The target is small ribosomal subunit protein uS10, with the sequence: MQNQRIRIRLKAFDHRLIDQATAEIVETAKRTGAQVRGPIPLPTRKERFTVLISPHVNKDARDQYEIRTHLRLVDIVEPTEKTVDALMRLDLAAGVDVQISLG

The starting design is a 66-residue minibinder: DPDRRASRRLLRELYALARRHGVPDEEFEAMYRRVLEIGRGASPRRFLRKLMLMAVELEMRIAARQ

Folding the sequences together gives this model.
């Protein structure tokens, strides 16, 4: 048996939402006796889009929109079933996408 | 609703995983019943997130059986 850790990757377009969600996860894990590594802010992903539908009346210059995706990585070390249950009861903001794996 | 469809698909996959590793049906059903209780009233998106956590719990139990 290897040491278990829960790896949580968080993604959000709003840095305030991701920071709040990350803090809730960290607090919850610590409260259940698990150890927490991170949160580690990963490089922000930037994607550029050119609007193809139609320019508005102000169509001068290229209309490029930038979407920023903020990323955080949290490792919960040696989680217990109480840790998983507490995380399950936690309701995160809808604007935060969460990937959870055992690693 | 895509989130409800994803939840049904995930649940089927978790049940198959549990069976492959010898997790008793009663144990799997108890885990799912707890998800239903905790997820009462949750949106389909939030319910799917709870099922993802059940997947983690199942994998932890499978690892403990080795």
């Amino acid at each position: 048996m290897q040491n278990q850790r829960i790896r949580i990757r968080l993604k959000a377009f709003d840095h305030r939402l991701i920071d709040q969600a990350t803090a809730e996860i960290v607090e919850t894990a610590k409260r259940t006796g698990a150890q927490v590594r991170g949160p580690i802010p990963l490089p922000t992903r930037k994607e550029r889009f050119t609007v193809l539908i139609s320019p508005h009346v102000n169509k001068d210059a290229r209309d490029q929109y930038e979407i920023r995706t903020h990323l955080r990585l949290v490792d919960i070390v040696e989680p217990t079933e109480k840790t998983v249950d507490a995380l399950m009861r936690l309701d995160l903001a809808a604007g935060v996408d969460v990937q959870i794996s055992l690693g | 609703d895509p989130d409800r469809r994803a939840s049904r698909r995930l649940l089927r996959e978790l049940y198959a995983l549990a069976r492959r590793h010898g997790v008793p049906d009663e144990e799997f059903e108890a885990m799912y019943r707890r998800v239903l209780e905790i997820g009462r009233g949750a949106s389909p998106r939030r319910f799917l997130r709870k099922l993802m956590l059940m997947a983690v719990e199942l994998e932890m139990r499978i690892a403990a059986r080795q």

All structures and binding outcomes described here are computed predictions, and none comes from an experiment.

The first step pairs the swaps V35Y and R46Y, and what they produce is weaker predicted binding. In the starting design, V35 on the binder's second helix rests against target M88, while R46 on the third helix grazes target D91 and L92. The variant cannot be placed reliably on the target, so crowding by either tyrosine is only a conjecture. The starting design remains the incumbent, the best design so far.

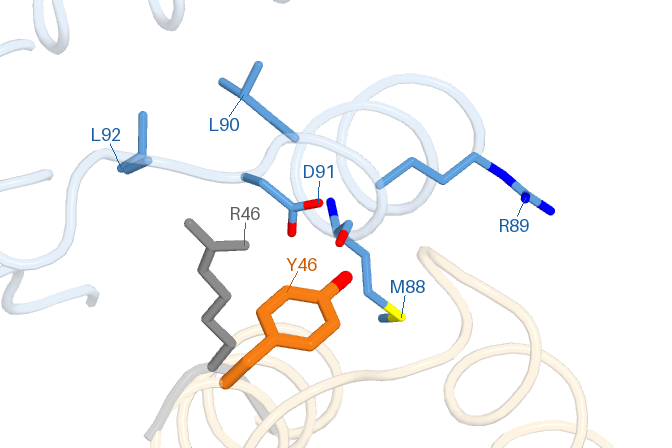
R46Y near target D91 and L92, with the variant laid onto the earlier pose; close-ups show the old side chain in gray, the new one in orange and target residues in blue. Throughout, dashed lines are the polar contacts of just the one model drawn; the description keeps to bonds found in a majority of the models.

With E59D and R61M, the binder is predicted to grip the target worse, and both swaps are dropped. On the incumbent's third helix, E59 lies against target L102 and R61 forms a salt bridge with target E81. Aspartate has less reach and methionine has no charge, so either could be responsible, but the variant yields no dependable structure to consult.

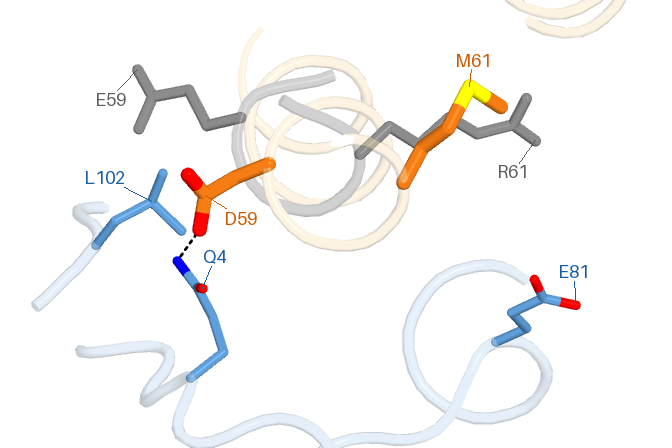
E59D and R61M with target Q4, E81 and L102.

The P2A variant's modelled grip is about as tight as before, and the incumbent stands. Neither proline nor alanine at this first-helix position keeps contact with the target. Elsewhere, binder R49 loses its hydrogen bond to the backbone of target V96, at no evident cost.

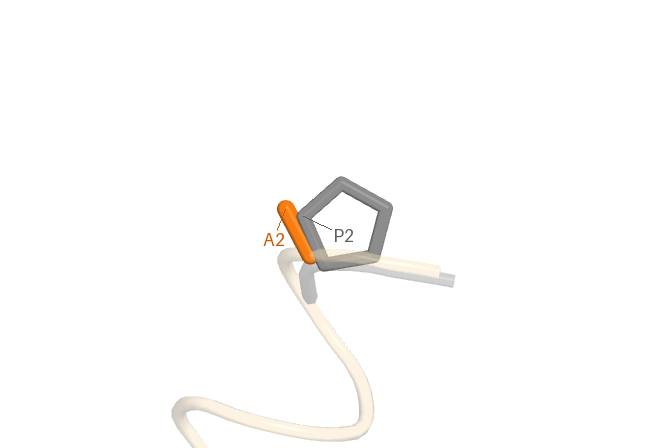
P2A, with the old binder laid onto the new pose and no target residue near enough to draw.

The computed effect of D3A and L36K on binding is essentially null, so neither is adopted. These positions, on the first and second helices, make no lasting target contact before or after. The salt bridge from binder R45 to target D97 disappears, which hints that it contributes little.

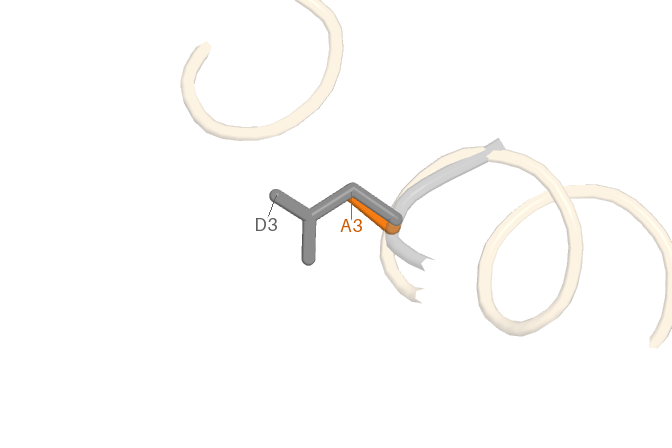
D3A, with the old binder laid onto the new pose and no target residue within drawing range.

Where R49L is made, the binder's predicted affinity climbs, and the variant becomes the incumbent. This third-helix position gives up its hydrogen bond to the backbone of target V96 and instead packs against V98 and I100, nonpolar strand residues that plausibly suit leucine better. Binder R46 also settles against target L92 and bonds to the backbone of A93 and V96. These gains apparently outweigh the loss of contacts from binder K50 to target D91 and from binder M60 to target Q4.

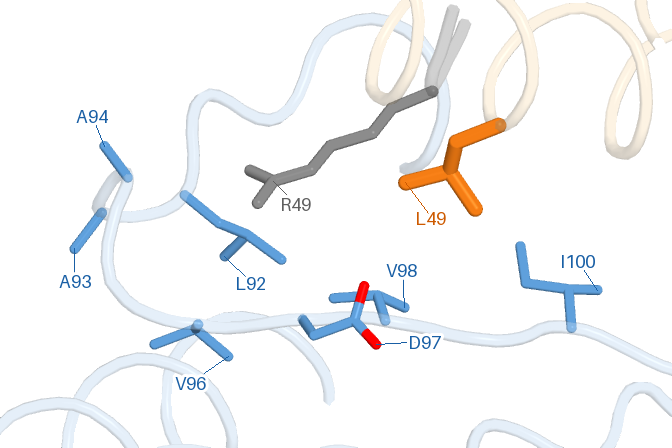
R49L with target residues including V96, V98 and I100.

What R45A and L48Y produce together is tighter predicted binding, and both are carried forward. On the third helix, position 45 surrenders its salt bridge with target D97, while position 48 has no stable target contact as either leucine or tyrosine. The bridge again looks dispensable, but the contacts do not explain the gain.

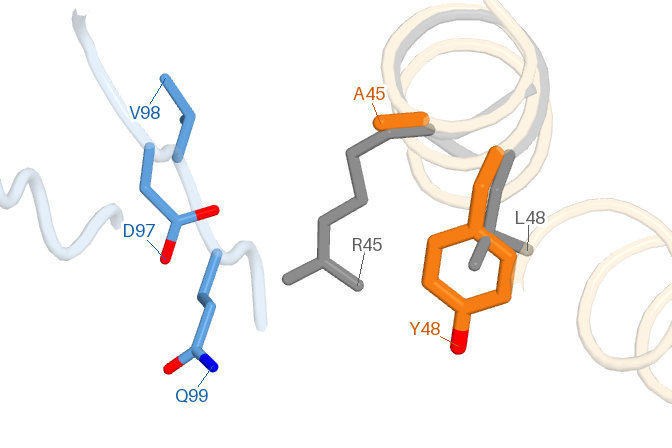
R45A and L48Y with target D97, V98 and Q99.

With R46G and L49P, the binder is expected to grip far worse, and the pair is rejected. Glycine removes the hydrogen bonds from R46 to the backbone of target L92, A93 and V96, and proline only brushes target V98 and I100. Both residues also tend to destabilize helices, so the damage may extend to the third helix itself.

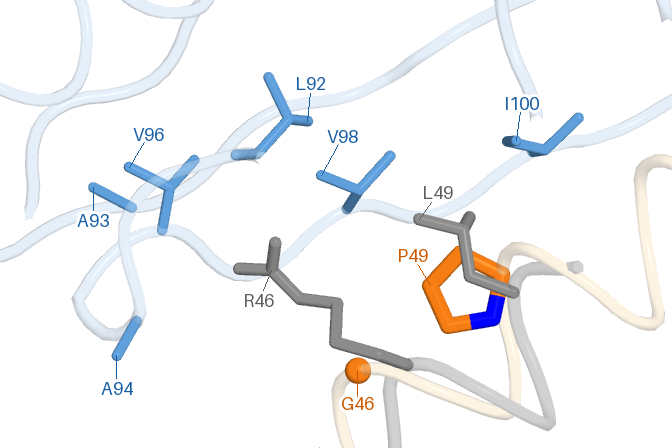
R46G and L49P with target L92, A93, V96, V98 and I100.

The R46Q variant's predicted grip is looser than the incumbent's, so arginine stays. Arginine's long side chain donates hydrogen bonds to the backbone of target L92, A93 and V96, whereas glutamine scarcely reaches L92. In this background, the shorter residue seems unable to replace the bonds it removes.

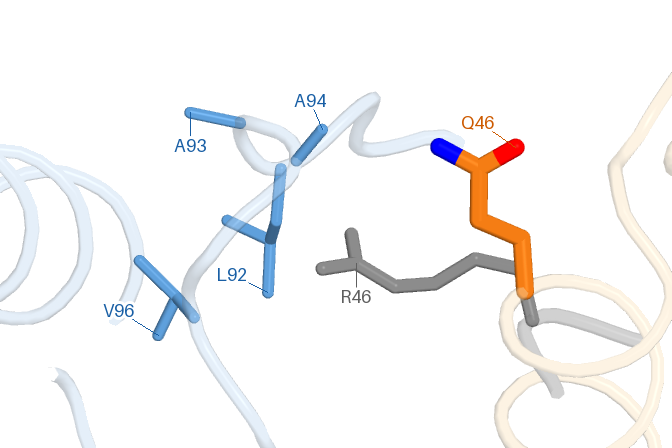
R46Q with target L92, A93, A94 and V96.

The computed effect of L36K with M52Q is favorable, and both swaps join the incumbent. Position 36 still has no steady partner on the target. On the third helix, M52 packs against target I100 while Q52 only skims it, and binder R46 loses its packing on target L92. The earlier null result for L36K with D3A points tentatively to M52Q, but neither swap is tested alone, and the contacts offer no clear reason for the gain.

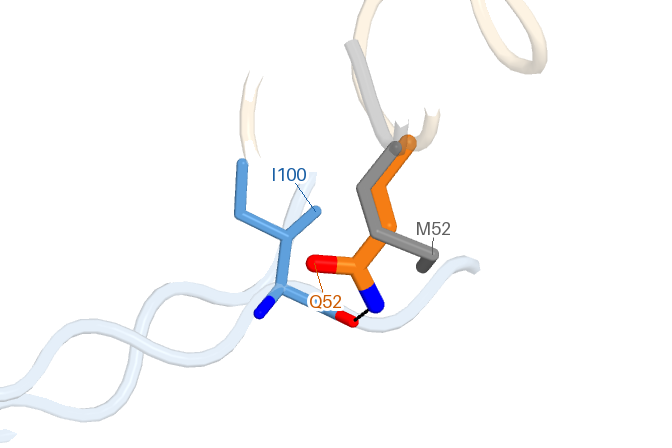
M52Q with target I100.

Where R34H and V56M are made, predicted affinity slips, and the incumbent is kept. On the second helix, histidine reduces a salt bridge with target D85 to a hydrogen bond, although it also removes a positive charge from beside target R89. On the third, methionine meets target I6 and L102 as valine does. The weaker charge pairing or the added bulk could each account for the decline.

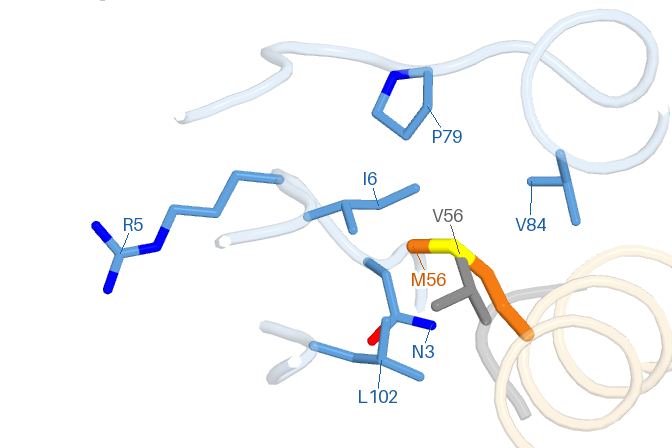
V56M with target residues including I6, V84 and L102.

With P2A and R46Q, the modelled binder grips the target about the same, and neither swap is retained. Position 2 stays out of contact. Q46 trades arginine's bonds to the backbone of target A93 and V96 for one to L92, while binder K50 regains its salt bridge with target D91 and binder Q52 bonds to the backbone of target V98. This compensation may be why glutamine at 46 is tolerated now that Q52 is present.

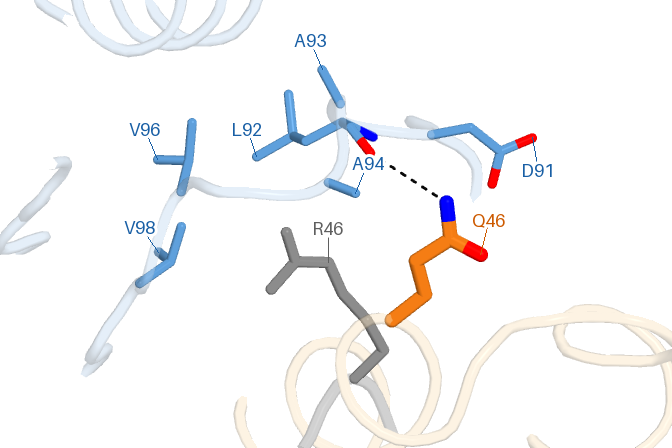
R46Q with target D91, L92, A93, V96 and V98.

The variant carrying K50F and M60L has a far looser predicted grip and is discarded. Phenylalanine lies against target M88 but cannot supply lysine's hydrogen bond to that residue's backbone. Farther along the third helix, leucine keeps methionine's contact with target T80 but loses E81, and binder R46 also lets go of target A93. The cost cannot be divided between the two swaps.

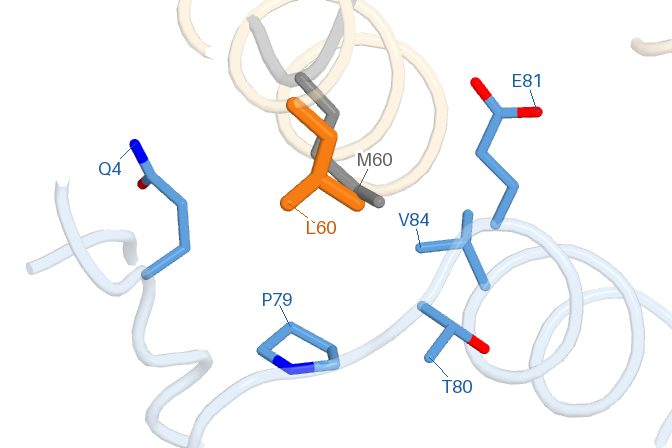
M60L with target residues including T80 and E81.

For Q52F with R61L, the computed effect on binding is strongly unfavorable, and the incumbent holds. F52 gains packing against target I100, S101 and L102, but L61 abandons the salt bridge with target E81. Binder V56 also loses target I6, and binder E57 exchanges one like-charged neighbor, target E81, for another, D85. Added nonpolar contact seems not to repay the lost bridge, or the ring may itself displace the helix.

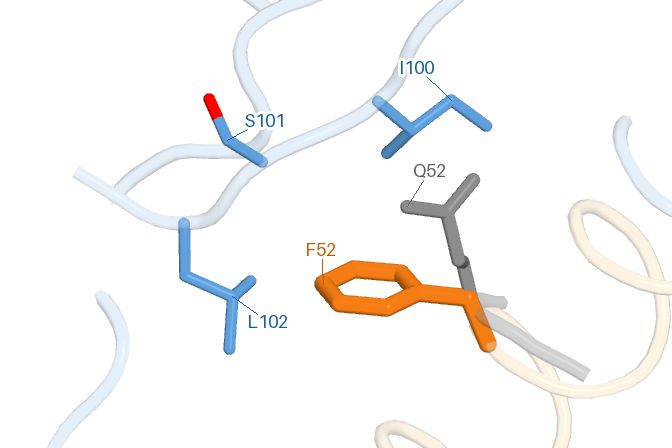
Q52F with target I100, S101 and L102.

Where R46V and V56M are made, expected affinity falls steeply, and both are set aside. Valine's side chain cannot reproduce the bonds from R46 to the backbone of target A93 and V96, and methionine enlarges the residue facing target I6 and L102. No trustworthy arrangement of the complex emerges, so these explanations rest on chemistry alone.

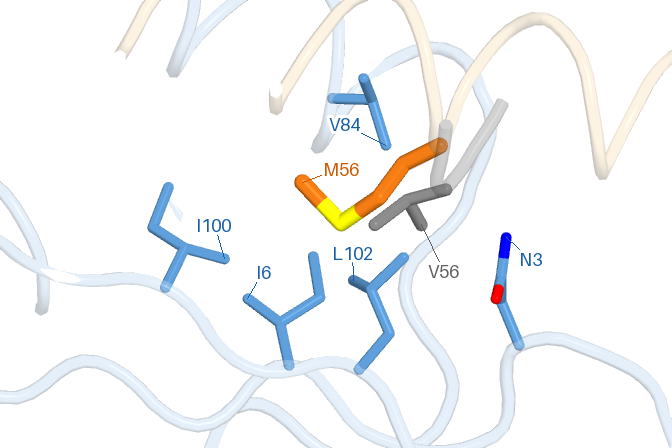
V56M with target residues including I6, I100 and L102.

What R46Q and L49I produce is tighter predicted binding, and this variant becomes the incumbent. Q46 bonds to the backbone of target L92 in place of A93 and V96, and I49 keeps target V98 while releasing I100. Binder K50 gains a bond to the backbone of target L90 and the salt bridge with D91, and binder Q52 bonds to the backbone of target V98. Since R46Q with P2A is neutral in the same background, isoleucine probably makes the difference, perhaps by letting its polar neighbors seat more closely.

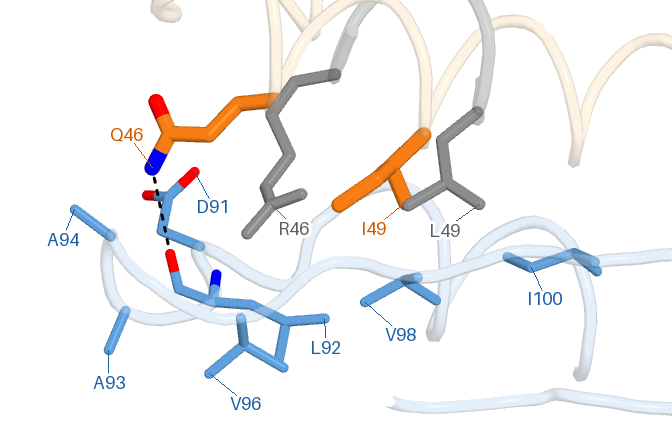
R46Q and L49I with target D91, L92, V98 and I100.

With Q46E and K50Y, the binder is predicted to grip far worse, and neither swap survives. The variant has no reliable placement, but the incumbent suggests two causes. Glutamate cannot donate the hydrogen bond to the backbone of target L92, and it brings negative charge near target D91. Tyrosine removes the amine that pairs with D91 and bonds to the backbone of target M88 and L90.

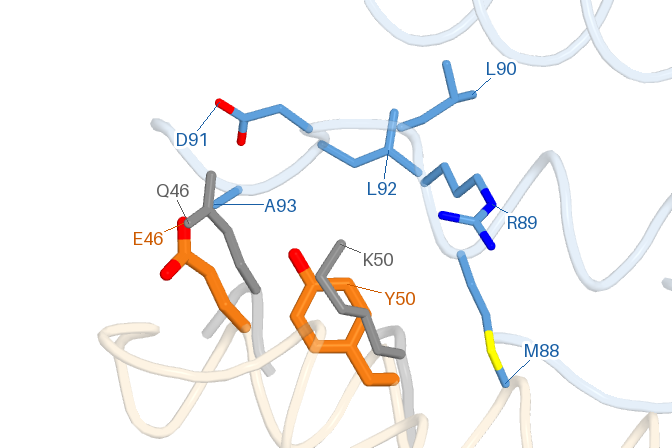
Q46E and K50Y with target M88, L90, D91 and L92.

The modelled grip of the variant with L53V and M54R is much looser than before, leaving the incumbent in place. L53, in the middle of the third helix, sits among target V84, L87, M88 and I100, and the shorter valine no longer reaches I100. R54 presses on target M88 more than methionine does, but binder M60 loses target T80 and binder R61 loses its bridge to target E81. An underfilled hydrophobic patch is a plausible cause, though the arginine may contribute.

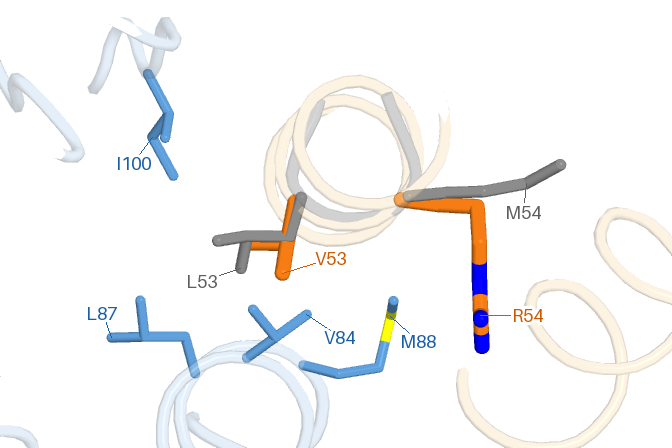
L53V and M54R with target V84, L87, M88 and I100.

The predicted effect of Q52L with L53R is severely unfavorable, and the pair is rejected. Leucine cannot make the hydrogen bonds from Q52 to the backbone of target V98 and I100, and arginine would put a charge into the nonpolar patch that L53 occupies. Both explanations are inferences, because the variant's position on the target is uncertain.

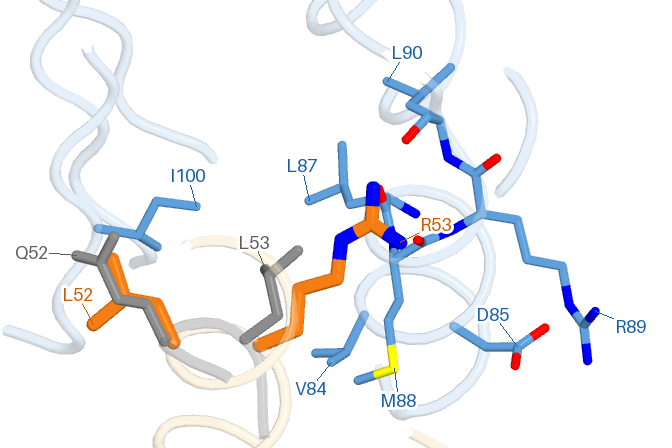
Q52L and L53R near target V84, L87, M88 and I100, with the variant laid onto the earlier pose.

Where V56M is made alone, computed affinity drops sharply, so valine is kept. Methionine retains target I6, S101 and L102 and adds I100, yet binder L53 loses target V84, and binder M60 loses target L102 while gaining P79. The longer side chain appears to disturb its neighbors' packing, which may also contribute to the two earlier declines involving this swap.

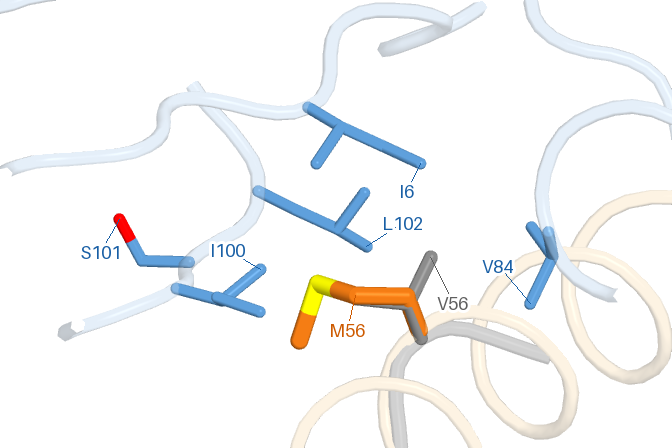
V56M with target I6, V84, I100, S101 and L102.

The best design overall is the incumbent established by R46Q and L49I. It differs from the start by L36K, R45A, R46Q, L48Y, R49I and M52Q, has a confidently modelled interface, and is predicted to bind far better. Its sequence is: DPDRRASRRLLRELYALARRHGVPDEEFEAMYRRVKEIGRGASPAQFYIKLQLMAVELEMRIAARQ

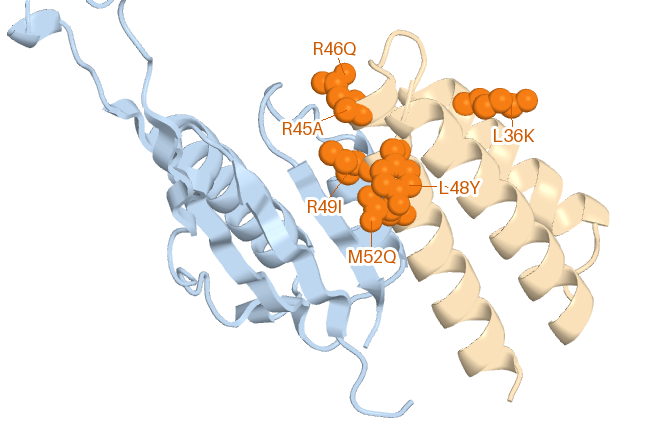
The whole final complex, with the target in pale blue, the binder in pale orange and the side chains that differ from the start as orange spheres.

Against this target, the predictions favor a helix with a closely fitted aliphatic center. Binder L53 covers target V84, L87, M88 and I100, a compact V56 meets target I6 and L102, and isoleucine or leucine at binder position 49 lies on target V98. From the second helix, binder V35 and I38 add to the packing around target M88, and binder M60 extends the interface to target T80.

Around that center, the models favor hydrogen bonds to the target's backbone, from binder Q46 to L92, from K50 to M88 and L90, and from Q52 to V98 and I100. Whether arginine or glutamine suits position 46 depends on its neighbors. The favored design also keeps the positive binder residues R34, K50 and R61 opposite target D85, D91 and E81, respectively, whereas a bridge to target D97 appears unnecessary.

The clearest swap to avoid is methionine at 56, where an added contact accompanies much weaker predicted binding. Paired swaps argue less directly against a smaller or charged residue at 53, aromatics at 50, loss of the charge at 61, an acidic or nonpolar residue at 46, and glycine or proline within the binding helix.